# Reshaping a Minibinder for a DUF5405 Protein

An arginine on one of the target's helices is the landmark of this site: its long stem offers a surface for packing, while its charged tip invites salt bridges and hydrogen bonds. The target is a DUF5405 domain-containing protein, and we begin with a helical minibinder of 91 residues.

Here is the target: MIDMKIGQYHLTSDKYEVKVNRMSLDSQGNPVTSYDEKSGINRLLETPLAHCKNVEDALHWLRGYLIRTGSERITTMDQLARESREIERQFDTYIKERVPEGL

And here is the starting binder: GIKEDMKKELAALEKIAGKVPASLLLGFLYAKLIFQKILKGKIKNKKGAIKELKEDRKEYKEMKKVVKDKNEKKAISILIRIYSKIINYLN

Predicted starting complex, target first:
């Protein structure tokens, strides 16, 4: 299961796909949650932007999206460096179990 | 080799990362992940991978022509170099 945060964007997975989501932020720049009665837990309030076959496609899609939309800075570079290391850690586990595929 | 080159380019990019758009940093992360996938033998279609990387590199070259900020130009130059090294490795 993938759970990667990249600034206000959030990559999540199930066994079929990887989604690129945009988290809603409050006036302080913090992610907003809402109570989900079905699960009985608070969940991130977020909007799905894309459905991708795998993690690398989702990252590539997000890259393109940010180029097209005039690209904002993702919070801070210390935060992005930490996020990047976590993404690489999750990806290492993820690809060990996948069959060879296209790009 | 290429692993050492990628390490050096990451260090250079990290020095200016707070001064460039996130799309450029994602471009570098994407290149690293694709290279890891290649090294682990998980790429089925090398020709397709080369094509997509070349399309991204062309995009960076066009961006470099219009970008005014010197840190963004530097980041784009780093990306062009890394994408070129990966493309050559796949060939």
């Amino acid at each position: 299961m993938i759970d990667m945060k990249i600034g206000q964007y959030h990559l999540t997975s199930d066994k079929y796909e990887v989604k690129v989501n945009r988290m809603s932020l409050d006036s302080q720049g913090n992610p907003v949650t809402s109570y989900d009665e079905k699960s009985g837990i608070n969940r991130l309030l977020e909007t799905p932007l894309a459905h991708c076959k795998n993690v690398e496609d989702a990252l590539h899609w997000l890259r393109g999206y940010l180029i097209r939309t005039g690209s904002e800075r993702i919070t801070t570079m210390d935060q992005l460096a930490r996020e990047s290391r976590e993404i690489e850690r999750q990806f290492d586990t993820y690809i060990k179990e996948r069959v060879p595929e296209g790009l | 080799g290429i692993k050492e080159d990628m390490k050096k380019e990451l260090a250079a990019l990290e020095k200016i990362a707070g001064k460039v758009p996130a799309s450029l940093l994602l471009g570098f992360l994407y290149a690293k992940l694709i290279f890891q996938k290649i090294l682990k033998g998980k790429i089925k279609n090398k020709k397709g991978a080369i094509k997509e990387l070349k399309e991204d590199r062309k995009e960076y070259k066009e961006m470099k022509k219009v970008v005014k900020d010197k840190n963004e130009k530097k980041a784009i130059s780093i990306l062009i170099r890394i994408y070129s090294k990966i493309i050559n490795y796949l060939n």

Every structure we discuss, and every gain, loss or tie, is computed rather than measured.

That arginine is the target's Arg63. The binder's third helix meets it and the nearby His60, while the second helix lies along a largely hydrophobic surface. A script makes replacements in the best binder so far, which we'll call the incumbent. Replaced residues always belong to the binder.

## 1. Position 23

We start with alanine in place of Ser23, which rests against the target's Leu66 and Ile67. Carrying alanine, the binder forms a predicted interaction that roughly matches the incumbent's, so serine stays. Alanine touches the same residues, suggesting that the hydroxyl adds little.

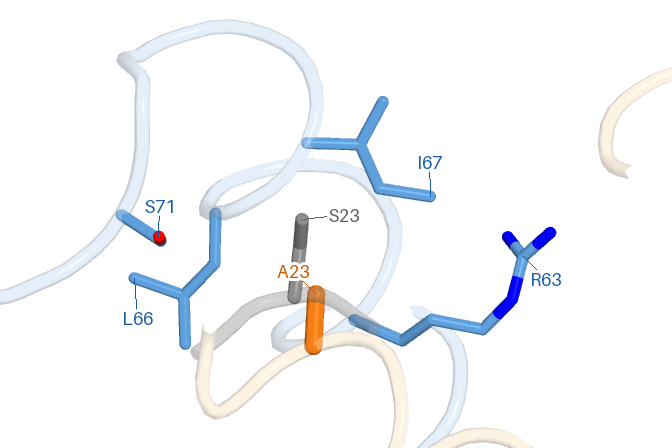
Alanine (orange) in place of Ser23 (gray), with the target's Arg63, Leu66 and Ile67 in blue. Each close-up shows one of several predicted models, with close polar atoms joined by dashes; the text follows the consensus of the predictions, so the two can differ.

## 2. Position 34

Next comes aspartate in place of Ile34, a second-helix residue lying against the target's Glu56. On evaluation, this design is predicted to bind far more weakly than the incumbent. No reliable pose emerges, but putting one carboxylate beside another plausibly causes repulsion, and aspartate is also a poor helix former.

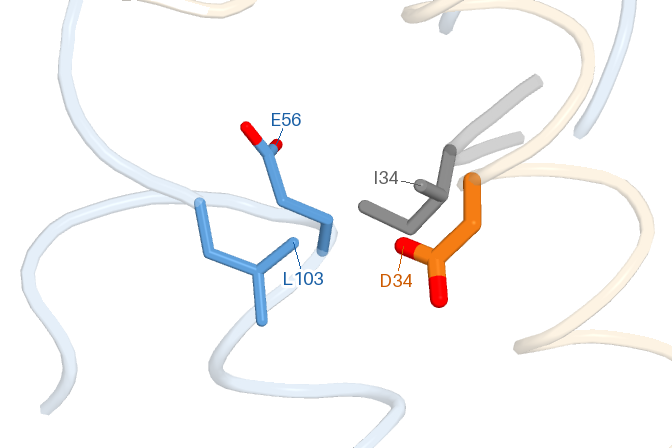
Aspartate in place of Ile34, laid onto the earlier pose beside the target's Glu56 and Leu103.

## 3. Position 52

Now take arginine in place of Glu52, which hydrogen-bonds from the third helix to the target's His60. With this replacement, binding is expected to stay about level, and the incumbent remains. Arginine still leans on His60 and finds a salt bridge to the target's Asp57, perhaps offsetting the lost hydrogen bond.

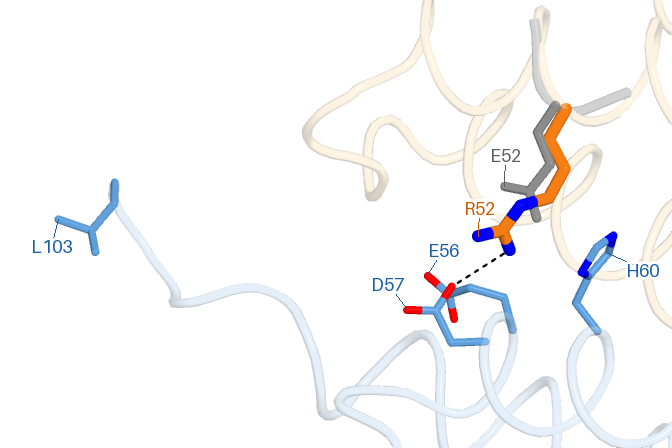
Arginine in place of Glu52, near the target's Asp57 and His60.

## 4. Position 44

Here we have phenylalanine in place of Lys44, a loop residue that touches the target's Pro100 and pairs backbones with its Glu101. The calculation suggests essentially unchanged binding, so we keep lysine. Phenylalanine merely grazes the target's Leu103, which implies that the old contacts are dispensable.

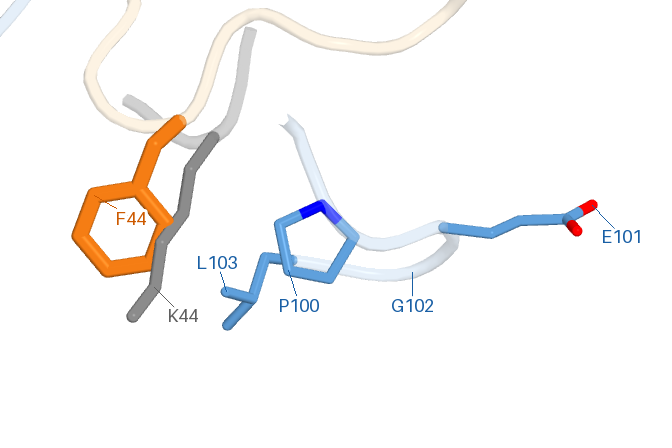
Phenylalanine in place of Lys44, beside the target's Pro100, Glu101 and Leu103.

## 5. Positions 18, 42 and 49

This design has valine in place of Gly18, aspartate in place of Lys42 and isoleucine in place of Ala49. Gly18 skims the target's Arg73 and Met77, Lys42 hydrogen-bonds to the target's backbone at Arg98 and Glu101, and Ala49 has no lasting contact. Assessed against the target, the variant is predicted to bind less strongly than the incumbent.

The pose shifts. Val18 brushes the target's Asp78 and Ala81, while neither Asp42 nor Ile49 finds a steady partner. Losing the bonds from Lys42 may matter, but we cannot separate the replacements.

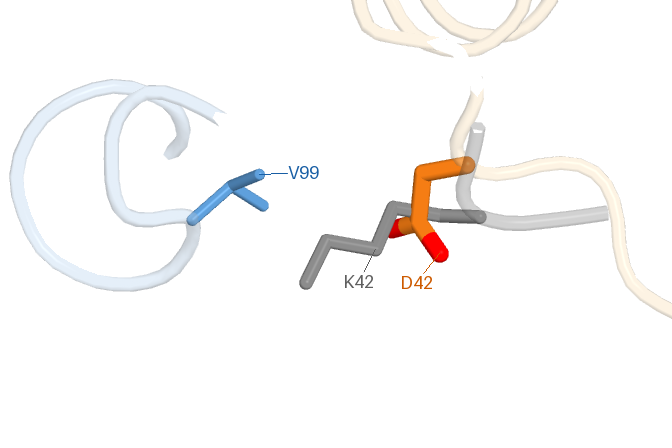
Aspartate in place of Lys42 near the target's Val99, with the old binder laid onto the new pose.

## 6. Position 26

Consider glutamate in place of Leu26, which nestles among the target's Ile6, Leu62 and Arg63. The replacement badly hurts predicted binding, leaving no trustworthy pose. An acid near arginine may look attractive, but these surroundings are mostly nonpolar, and burying a charge probably costs too much.

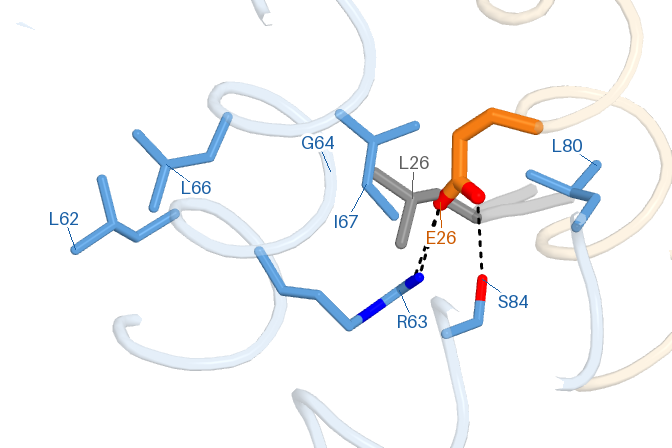
Glutamate in place of Leu26, among the target's Leu62, Arg63, Leu66 and Leu80.

## 7. Positions 33, 43 and 60

We now combine glycine in place of Leu33, arginine in place of Ile43 and tryptophan in place of Tyr60. On the target, Leu33 contacts Leu59, Glu88 and Phe91, Ile43 just reaches Glu101 and Gly102, and Tyr60 hydrogen-bonds to Arg63.

Carrying all three, the binder forms a far weaker modelled interaction than the incumbent and cannot be placed with confidence. Glycine would remove packing and loosen the helix, though either companion could also be responsible.

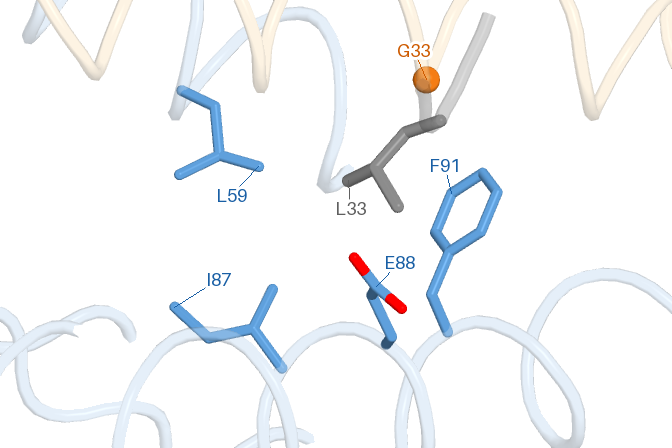
Glycine in place of Leu33, laid onto the earlier pose by the target's Leu59, Glu88 and Phe91.

## 8. Position 40

Next is tyrosine in place of Lys40, which forms a salt bridge with the target's Asp92 and touches its Ile95. This design is computed to bind more weakly than the incumbent. Tyrosine reaches both residues but cannot pair charges. That may explain the decline, together with distant contacts lost at the target's Arg73 and Ile74.

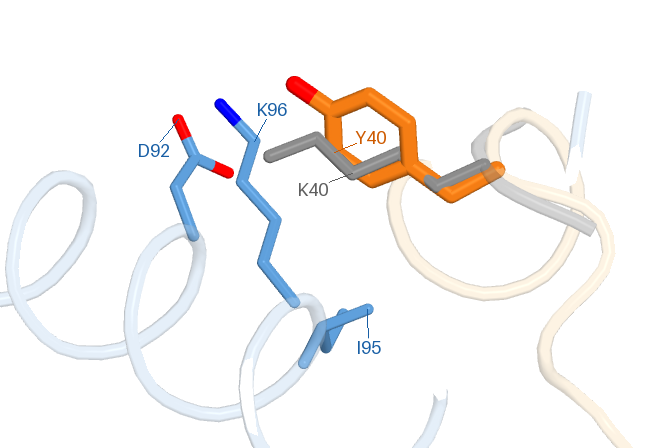
Tyrosine in place of Lys40, with the target's Asp92, Ile95 and Lys96.

## 9. Positions 18, 52 and 59

Take isoleucine in place of Gly18, tyrosine in place of Glu52 and arginine in place of Glu59. The glycine lightly touches the target's Arg73 and Met77, while the glutamates engage its His60 and Arg63, respectively. Once these replacements are made, binding is expected to fall far below the incumbent's.

There is no dependable pose to inspect. Turning a salt bridge into a meeting of two arginines is a plausible cause, though it is not tested alone.

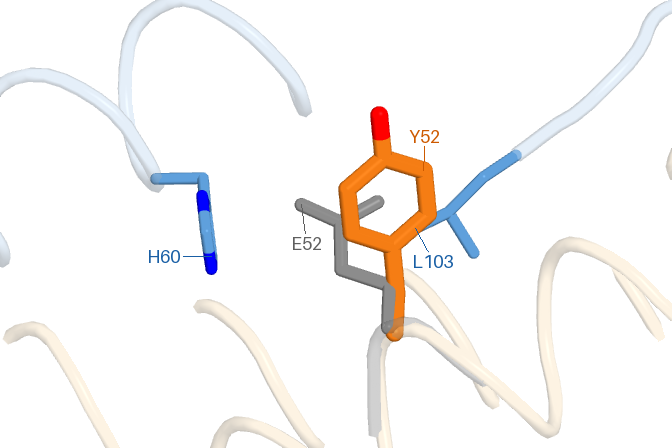
Tyrosine in place of Glu52, laid onto the earlier pose near the target's His60 and Leu103.

## 10. Positions 42, 56 and 63

Here come threonine in place of Lys42, glutamate in place of Asp56 and glutamine in place of Met63. Lys42 holds the backbone of the target's tail, Asp56 links the target's His60 and Arg63, and Met63 grazes its Ile67. Modelling suggests much poorer binding, with no convincing pose. The longer acid might disturb a closely fitted polar network, but the other replacements cloud that inference.

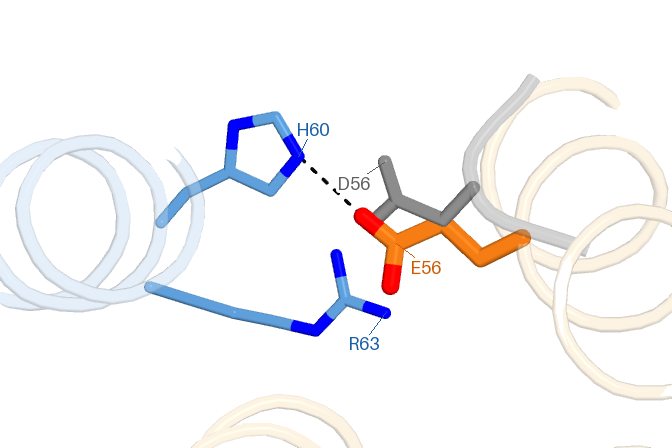
Glutamate in place of Asp56, beside the target's His60 and Arg63.

## 11. Position 36

Now we have arginine in place of Gln36, which scarcely reaches the target's Phe91 and Asp92. When assessed, the variant is predicted to bind more strongly, and it becomes the incumbent.

Arg36 forms salt bridges with the target's Glu88 and Asp92. These acids sit a helical turn apart, and a long, positive side chain seems well suited to spanning them. The binder's Asn45 also picks up the target's Gly102 and Leu103.

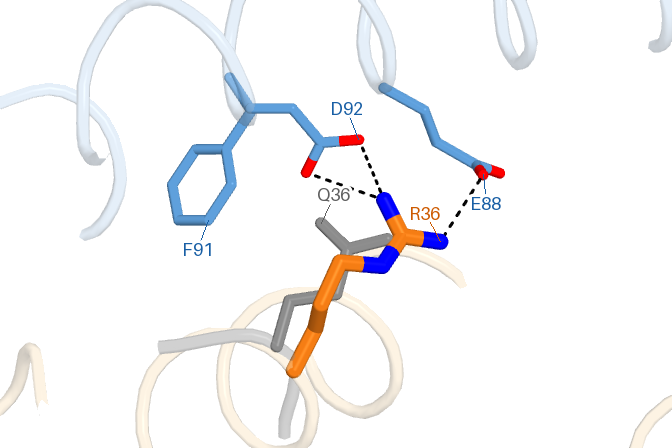
Arginine in place of Gln36, with the target's Glu88, Phe91 and Asp92.

## 12. Positions 22, 37 and 72

On that background come leucine in place of Ala22, methionine in place of Lys37 and aspartate in place of the binder's Glu72. Ala22 pairs backbones with the target's own Glu72. Lys37 forms a salt bridge to the target's Glu56 and touches its Phe91 and Ile95, while the binder's Glu72 pairs with the target's Arg73. Together the replacements help predicted binding, and all three are carried forward.

Leu22 keeps the backbone bond and settles among the target's Ile6, Tyr9, Leu66 and Ile74. Met37 gives up the salt bridge and lies against the target's Glu56, Tyr94, Ile95 and Arg98, while Asp72 preserves the charge pair. Fuller hydrophobic packing is the likely benefit, although no single replacement can claim it.

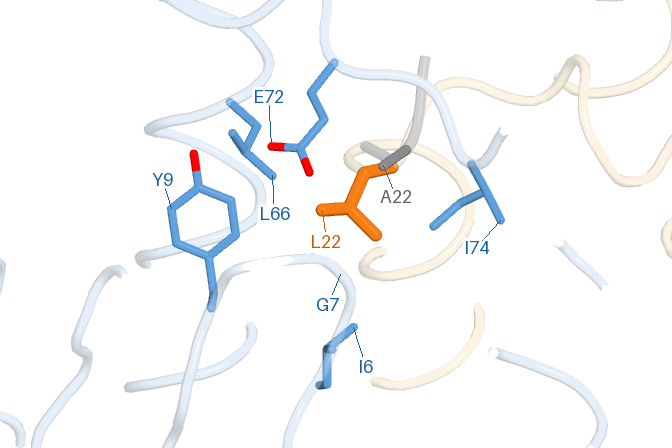
Leucine in place of Ala22, among the target's Ile6, Tyr9, Leu66 and Ile74.

## 13. Positions 25, 42 and 52

This design puts valine in place of Leu25, methionine in place of Lys42 and asparagine in place of Glu52. On the target, Leu25 covers Ile74 and Leu80, Lys42 hydrogen-bonds with Arg98, and Glu52 does so with His60. Carrying these, the binder forms a weaker predicted interaction than the incumbent.

Val25 reaches only Leu80, Met42 lies along the target's tail without those hydrogen bonds, and Asn52 lets go of His60. Any of these losses could contribute.

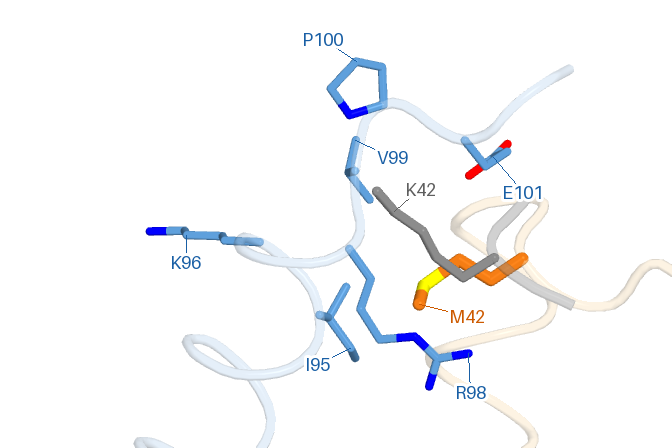
Methionine in place of Lys42, near the target's Ile95, Arg98 and Val99.

## 14. Positions 36, 37 and 72

Next are glutamine in place of Arg36, lysine in place of Met37 and isoleucine in place of Asp72. Arg36 bridges the target's Glu88 and Asp92, Met37 sits by its Glu56 and Tyr94, and Asp72 pairs with its Arg73. On evaluation, this binder is expected to bind more weakly than the incumbent.

Lys37 regains its salt bridge to the target's Glu56, but Gln36 only brushes the target and Ile72 makes no stable contact. Backbone bonds around the target's Arg73 also rearrange. The result fits a useful role for the lost salt bridges without isolating it.

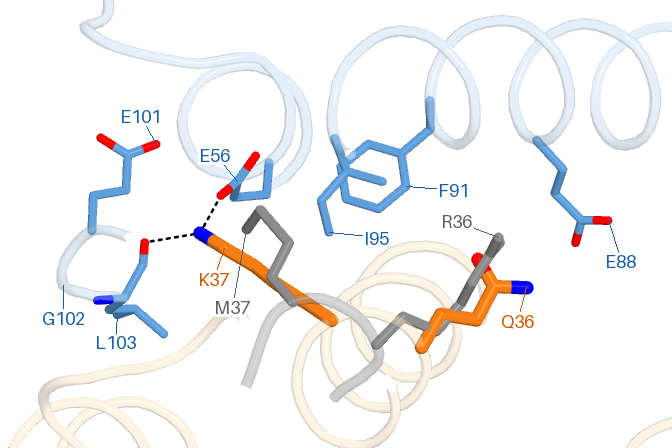
Lysine in place of Met37 and glutamine in place of Arg36, near the target's Glu56, Glu88 and Phe91.

## 15. Position 52

We return to arginine in place of Glu52, which still hydrogen-bonds to the target's His60. With this replacement, binding is expected to remain about level with the incumbent's, so glutamate stays. Arginine pairs with the target's Asp57 and touches its His60 and Leu103. Either charge seems acceptable, perhaps because both long side chains maintain contact with the histidine.

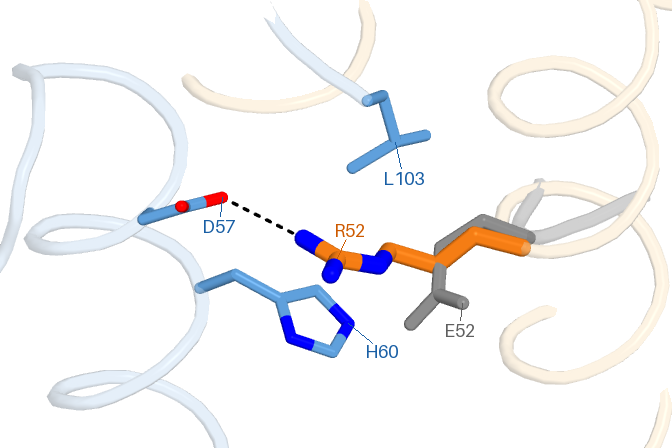
Arginine in place of Glu52, with the target's Asp57, His60 and Leu103.

## 16. Position 33

Consider tyrosine in place of Leu33, which now contacts the target's Glu56, Phe91 and Ile95. The calculation suggests poorer binding than the incumbent's. Tyrosine additionally reaches the target's Val55 and Tyr94, yet the binder's Met37 loses touch with Glu56. The ring may crowd a space that leucine already fills well.

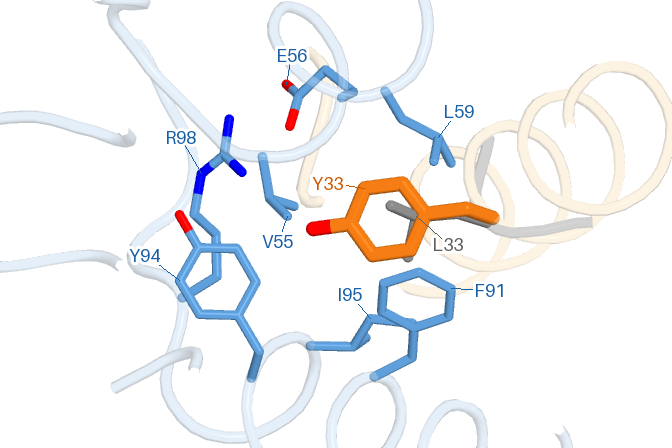
Tyrosine in place of Leu33, among the target's Val55, Glu56, Phe91 and Tyr94.

## 17. Position 17

Here is leucine in place of Ala17, a loop residue in faint contact with the target's Ile74. Assessed for binding, the variant is predicted to hold about as strongly as the incumbent, which we retain. Leucine reaches the target's Leu80, but this spot may be too exposed for added packing to pay.

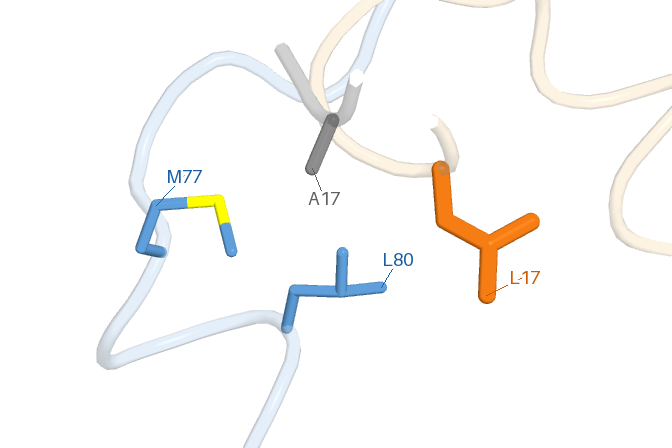
Leucine in place of Ala17, beside the target's Met77 and Leu80.

## 18. Positions 30, 36 and 72

Now take threonine in place of Tyr30, lysine in place of Arg36 and proline in place of Asp72. Tyr30 rests on the target's Glu56 and His60, Arg36 bridges its Glu88 and Asp92, and Asp72 pairs with its Arg73. The combination severely hurts computed binding, and no credible pose results. Lost aromatic packing, lysine's shorter reach and a proline within the fourth helix are all possible causes.

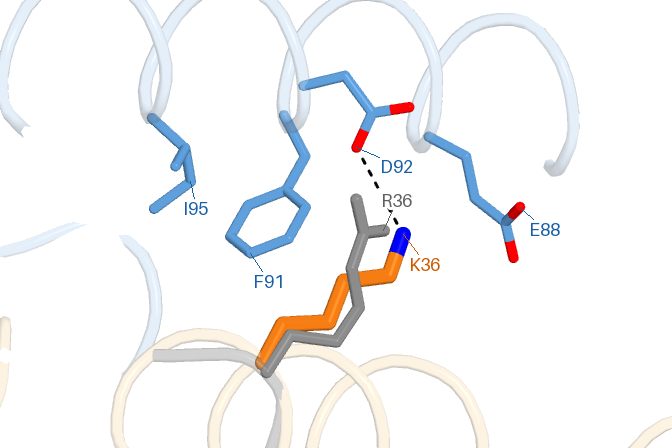
Lysine in place of Arg36, with the target's Glu88, Asp92 and Ile95.

## 19. Position 18

This design has phenylalanine in place of Gly18, whose backbone hydrogen-bonds to that of the target's Ile74. Carrying it, the binder forms a predicted interaction about equal to the incumbent's, so glycine stays. The ring lies against the target's Ile74 and Met77 while the hydrogen bond disappears, apparently an even trade.

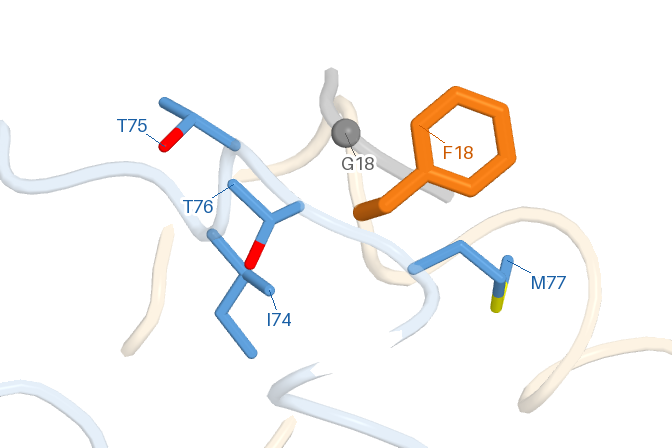
Phenylalanine in place of Gly18, near the target's Ile74 and Met77.

## What this target wants

The best overall is design 12, which carries Leu22, Arg36, Met37 and Asp72. Its interface is modelled with confidence, and it is predicted to bind far better than the starting binder.

Its sequence is: GIKEDMKKELAALEKIAGKVPLSLLLGFLYAKLIFRMILKGKIKNKKGAIKELKEDRKEYKEMKKVVKDKNDKKAISILIRIYSKIINYLN

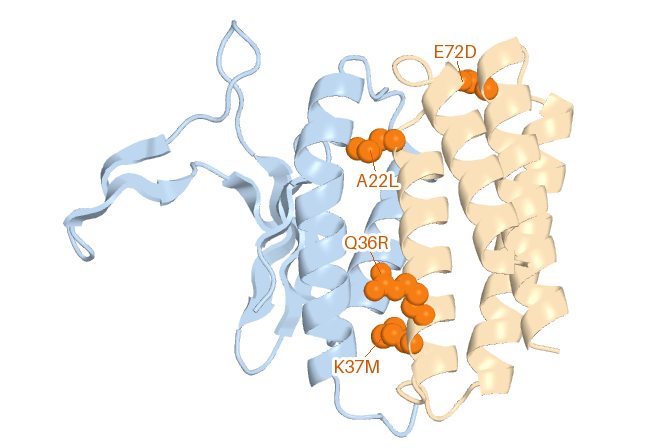
The whole final complex, with the target pale blue, the binder pale orange and side chains that differ from the start as orange spheres.

The predictions favor a binder whose second helix presents a hydrophobic face, built from Leu22, Leu25, Leu26, Leu29, Tyr30, Leu33, Ile34 and Met37. The clearest warnings come from single replacements: avoid acids at 26 and 34, and prefer leucine to tyrosine at 33. Support for Leu22 and Met37 comes only from combined replacements.

Around that face, they favor complementary charges. Arginine at 36, spanning the target's Glu88 and Asp92, is the one gain shown in isolation, and lysine fares better than tyrosine at 40. The best design also keeps Asp56, Glu59 and Tyr60 around the target's Arg63, an acid at 72 for the target's Arg73, and Lys42 against the target's tail. Designs that disturb these features all fare worse, though always with other replacements present.

Binder positions 17, 18, 23, 44 and 52 tolerate the single replacements tried, without clear gain. The predictions reward close hydrophobic fit and well-placed charge more than extra bulk at the rim.